Q: The target is an archaeal biotin/lipoate A/B protein ligase, with this sequence: MRWRLLLESGDAALNMAIDEALMRFGIPTVRFYRFSPSAITIGYFQRISSSVNLEEVRRANVRVVRRITGGGSVYHDENGELTYSVAGGEALFPRGVLESMKYICEGVVRTIRILGADAEFSGVNDVLISNKKVSGSAQAREGGNLLQHGTIMYATDLERLASLLWVPREKLEDKGLKSILERVTTISREVNRDLSFDEVLNAAIEGFSFLGEFQEGELSEEEWKLVDMLVEKYSSDSWNFRR

The starting design is a 94-residue minibinder: GREEKFKRIYEKRKKEFIESVGDLVLILKVVLKLGKKTGDIEETEERVELVLDQLVHLVEEYENFVKRLVEAYEAGMENPTEEDFKVTEFYLGY

How does it sit on the target?

A: All structures and binding outcomes here are computed predictions, with nothing measured experimentally. On the binder's first helix, Asp23, Ile27 and Val30 cover a patch formed by target Val97, Leu98, Gly123 and Val124. On its second helix, Arg47 pairs with target Asp126, Leu50 rests on target Gly71, and Gln54 and His57 lean against target Phe45. Binder Asp40 and Asp53 form salt bridges with target Arg183 and Arg243, respectively. Near the binder's tail, Tyr91 meets target Tyr44 and Ile68.

Q: What does Glu42Asp do?

A: It is predicted to be tolerated, with no gain. Glu42, on the binder's second helix, only grazes target Lys171, and the shorter aspartate has no lasting contact, so there seems little to lose. The starting design remains the parent, the best design so far, on which the next variant is built.

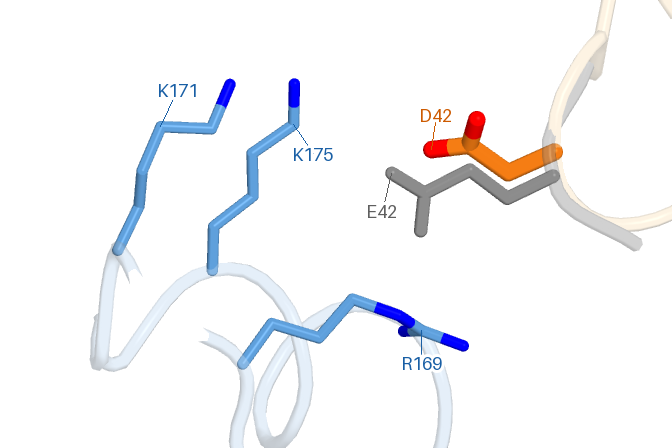
Glu42Asp is shown with the old side chain in gray, the new one in orange, and target Arg169, Lys171 and Lys175 in blue. Each close-up shows one of several predicted models, with close polar atoms joined by dashes; the text goes by what most predictions agree on, which may be fewer bonds.

Q: What about Glu16Arg?

A: This variant is expected to be a much stronger binder, and it becomes the parent. Glu16, on the first helix, has no steady partner, whereas arginine forms a salt bridge with target Glu90. That pairing plausibly outweighs the nearby positive charge of target Arg141. Elsewhere, binder Ile27 gains contact with target Val97, and binder Thr88 hydrogen-bonds to target Glu142.

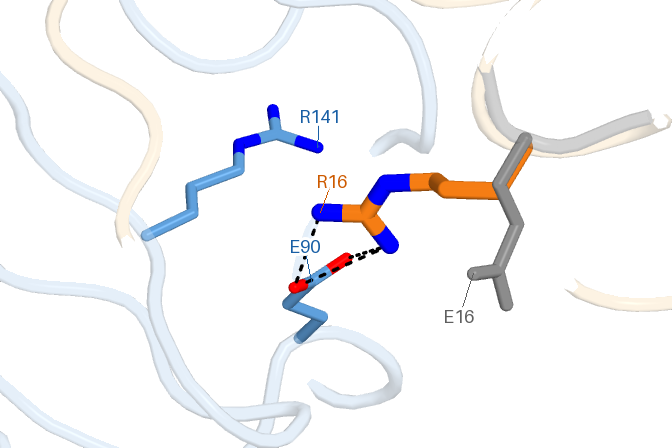
Glu16Arg is shown with target Glu90 and Arg141.

Q: How does Arg16Tyr + Tyr91Ser fare?

A: Computed binding goes down sharply, so the parent stays. Tyrosine at 16 gives up the salt bridge to target Glu90. In the parent, Tyr91 on the binder's strand lies against target Val97, Gln139 and Arg141, with backbone hydrogen bonds to target Gly70 and Gln139. Serine leaves only faint contacts. Either loss could be costly, and this variant cannot separate them.

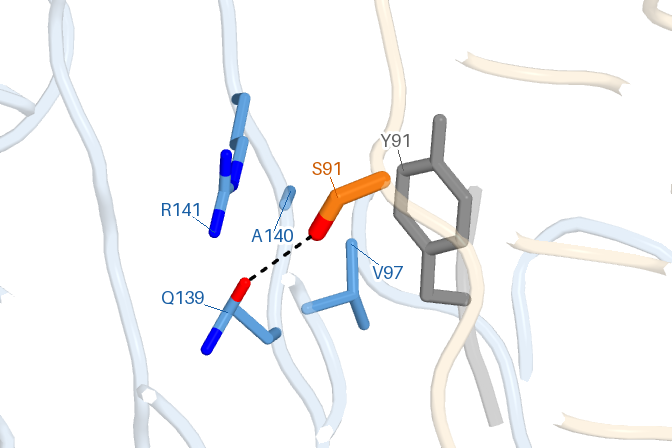
Tyr91Ser is shown near target Val97, Gln139, Ala140 and Arg141, with the old binder laid onto the new pose.

Q: And Glu43Gln + Gly93Tyr?

A: The pair is predicted to diminish binding and is dropped. On the second helix, neutral Gln43 loses the glutamate's salt bridge to target Arg183. In the tail, Gly93 lies lightly along the target's Gly70 to Gly72 loop. Tyrosine gains no firm contact, and the backbone bond between binder Tyr91 and target Gly70 disappears. A bulky ring may displace the tail, though neither mutation is isolated here.

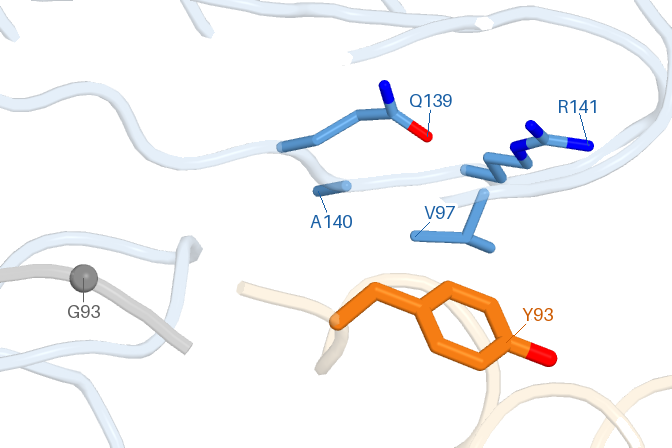
Gly93Tyr is shown near target Val97, Gln139, Ala140 and Arg141, with the old binder superposed on the new pose.

Q: What happens with Leu26Trp?

A: The variant is predicted to bind more weakly and is set aside. Leu26, on the first helix, just brushes target Leu98, while tryptophan rests fully against it. The contacts do not explain the decline, but they show that more hydrophobic contact need not improve a design.

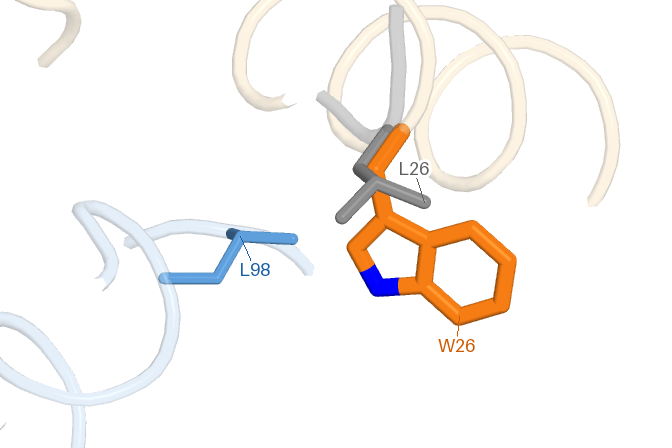
Leu26Trp is shown beside target Leu98.

Q: What does Asp23Ile do?

A: It is predicted to be severely damaging, so Asp23 stays. Both side chains lie against target Val97, but other contacts shift. Binder Ile27 leaves target Val97 and binder Asp53 leaves target Phe45, while binder Glu46 gains a salt bridge to target Arg183. A small polar residue here may help seat the first helix in a way that branched, nonpolar isoleucine cannot.

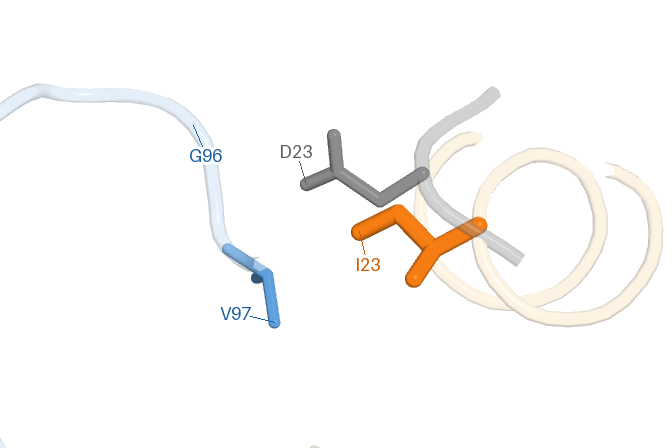
Asp23Ile is shown with target Gly96 and Val97.

Q: How about Phe90Ile?

A: Computed binding hardly moves, and the parent is unchanged. Either residue on the binder's strand nestles against target Tyr44 and Phe45, with isoleucine trading target Ile68 for Thr69. An aromatic ring therefore seems unnecessary. New contacts elsewhere, including a salt bridge from binder Asp23 to target Arg95, bring no net benefit.

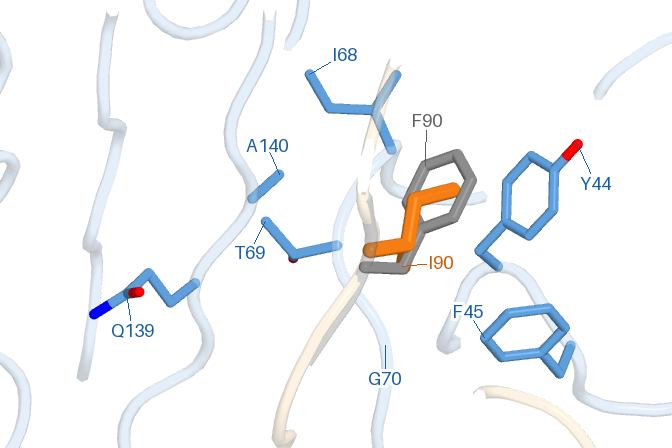
Phe90Ile is shown among target residues including Tyr44, Phe45, Ile68 and Thr69.

Q: And Leu50Gln + Phe90Ile?

A: This variant is predicted to bind more tightly, and both mutations enter the parent. Ile90 makes the same exchange as before, and Gln50, on the second helix, rests on target Gly71 as leucine does. Since Phe90Ile alone is neutral, the gain points to Leu50Gln, at least alongside Ile90. A polar side chain may better suit the exposed backbone of this glycine-rich target loop, although no new hydrogen bond appears.

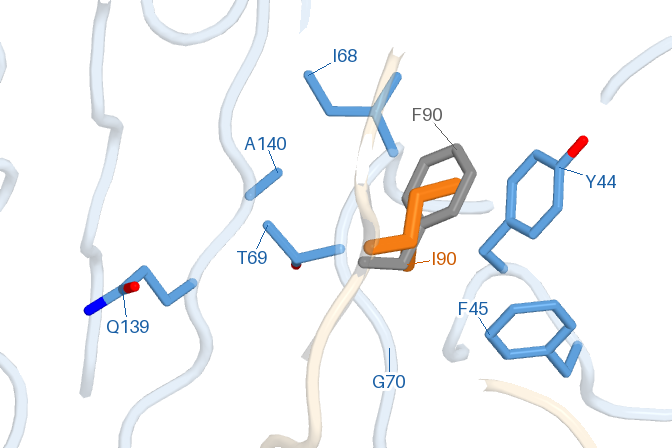
The Phe90Ile mutation of this pair is shown with target residues including Tyr44, Phe45, Ile68 and Thr69.

Q: What comes of Glu43Thr?

A: It is predicted to be tolerated, without improving on the parent, and is not kept. In this parent, Glu43 only skims target Arg183, while threonine hydrogen-bonds to it. Exchanging a loose charge attraction for that bond may be an even trade.

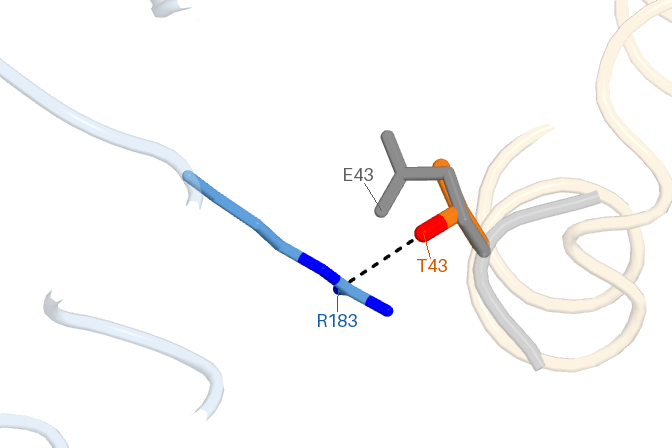
Glu43Thr is shown beside target Arg183.

Q: What about Arg47Tyr + Gln50Asn?

A: The variant is expected to bind about as well as the parent, which stays. Binder Arg47 hydrogen-bonds to target Asn125 and pairs with Asp126, but sits near the target's positive Lys133. Tyrosine instead leans on target Val124 and hydrogen-bonds to Asp126, while the shorter Asn50 draws back from target Gly71. Gains and losses may cancel.

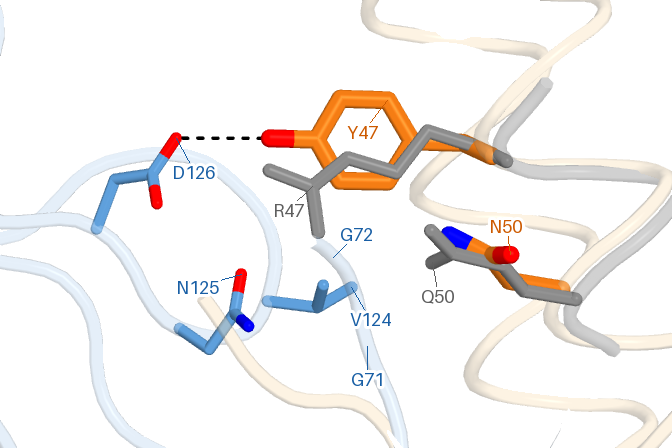
Arg47Tyr + Gln50Asn is shown with target Gly71, Gly72, Val124, Asn125 and Asp126.

Q: How does Gln54Ser fare?

A: It is predicted to boost binding and is carried forward. Gln54, on the second helix, presses against target Phe45, which serine scarcely reaches. Meanwhile, binder Asp23 gains a hydrogen bond to the backbone of target Val97, and binder Ile27 loses contact with target Leu98. The smaller side chain may let the binder settle into a better position.

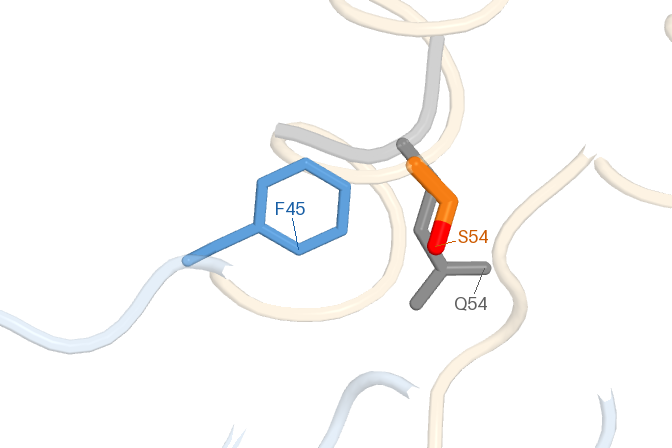
Gln54Ser is shown beside target Phe45.

Q: What does Gln50His do?

A: Computed binding stays level, so Gln50 remains. Histidine sits on target Gly71 just as glutamine does, which fits the idea that this spot accepts different polar side chains. An added contact between binder Lys86 and target Gly143 makes no evident difference.

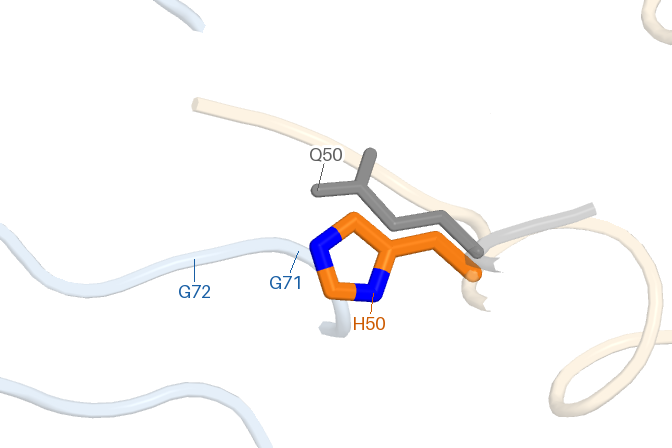
Gln50His is shown with target Gly71 and Gly72.

Q: And Leu92Met?

A: This mutation is predicted to be neutral and is not adopted. At this tail position, leucine and methionine make the same glancing contacts, including target Gly70, Gly71, Met101 and Val124. Swapping one loosely held hydrophobic side chain for another of similar size apparently changes little.

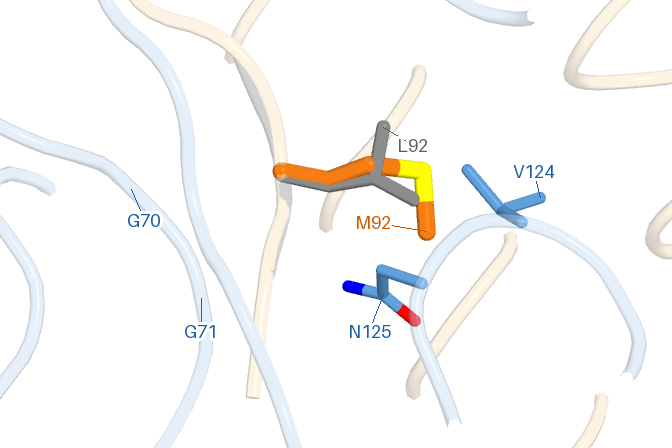
Leu92Met is shown with target Gly70, Gly71, Val124 and Asn125.

Q: What happens with Asp53Tyr?

A: Predicted binding is about the same, and the parent stands. Both residues lie against target Phe45 from the second helix. With tyrosine, binder Gln50 gains a hydrogen bond to the backbone of target Gly71 and binder Ile27 regains target Leu98, but binder Asp23 loses its bond to target Val97. The ring seems to redistribute contacts without a net gain.

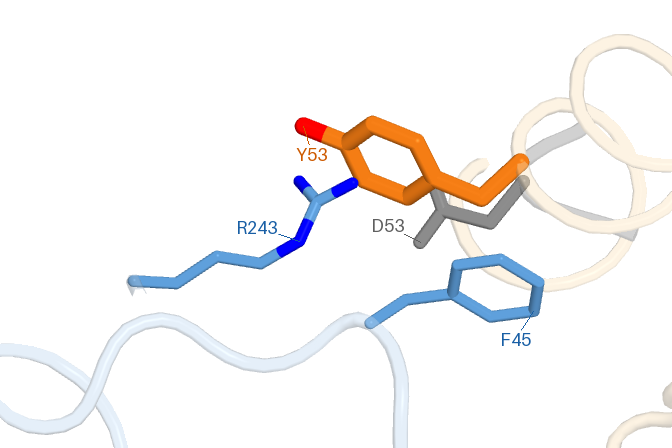
Asp53Tyr is shown with target Phe45 and Arg243.

Q: How about His57Phe + Tyr94Ser?

A: The pair is predicted to be tolerated, and the parent is retained. On the second helix, Phe57 covers target Tyr44 and Phe45 as histidine does. The binder's terminal Tyr94 fits against a broad surface including target Arg67, Val74 and His149. Serine loses that packing and a backbone bond to target Ser137, keeping the one to target Lys133. Either the ring matters less than its contacts suggest, or Phe57 compensates.

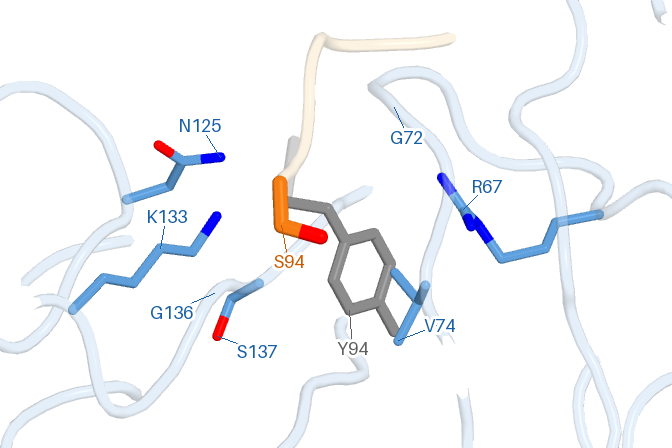
Tyr94Ser is shown with target residues including Arg67, Val74, Lys133 and Ser137.

Q: Which design is best overall?

A: The one carrying Glu16Arg + Leu50Gln + Gln54Ser + Phe90Ile. It is expected to be a far stronger binder than the start, and its interface is modelled with confidence. Its sequence is: GREEKFKRIYEKRKKRFIESVGDLVLILKVVLKLGKKTGDIEETEERVEQVLDSLVHLVEEYENFVKRLVEAYEAGMENPTEEDFKVTEIYLGY

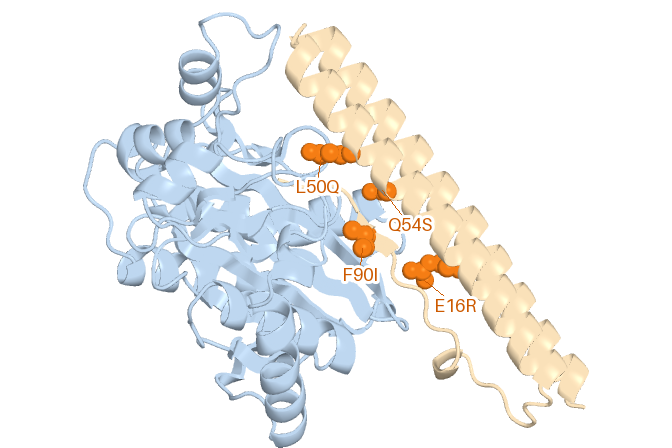
The whole final complex is shown with the target in pale blue, the binder in pale orange, and side chains that differ from the start as orange spheres.

Q: What does this target want from a binder?

A: On the first helix, the predictions favor arginine at 16 to pair with target Glu90, the largest gain from a single mutation. They also favor aspartate at 23, by the backbone of target Val97. Hydrophobic binder Ile27 and Val30 cover the area around target Val124, though no variant tests them.

On the second helix, they favor a polar residue at 50 against the target's glycine loop, and a small serine at 54 near target Phe45. Binder positions 42, 43 and 53 accept the alternatives tried alone, while 47, 57 and 94 accept changes within pairs.

The binder's strand and tail form backbone hydrogen bonds with target Gly70, Gly72, Gln139 and Arg141, and either hydrophobic residue tried at 90 suits target Tyr44 and Phe45. Keeping binder Tyr91 and Gly93 looks prudent, although that evidence comes only from paired mutations. The predictions argue against tryptophan at 26 and, more strongly, isoleucine at 23, even though both face hydrophobic target residues.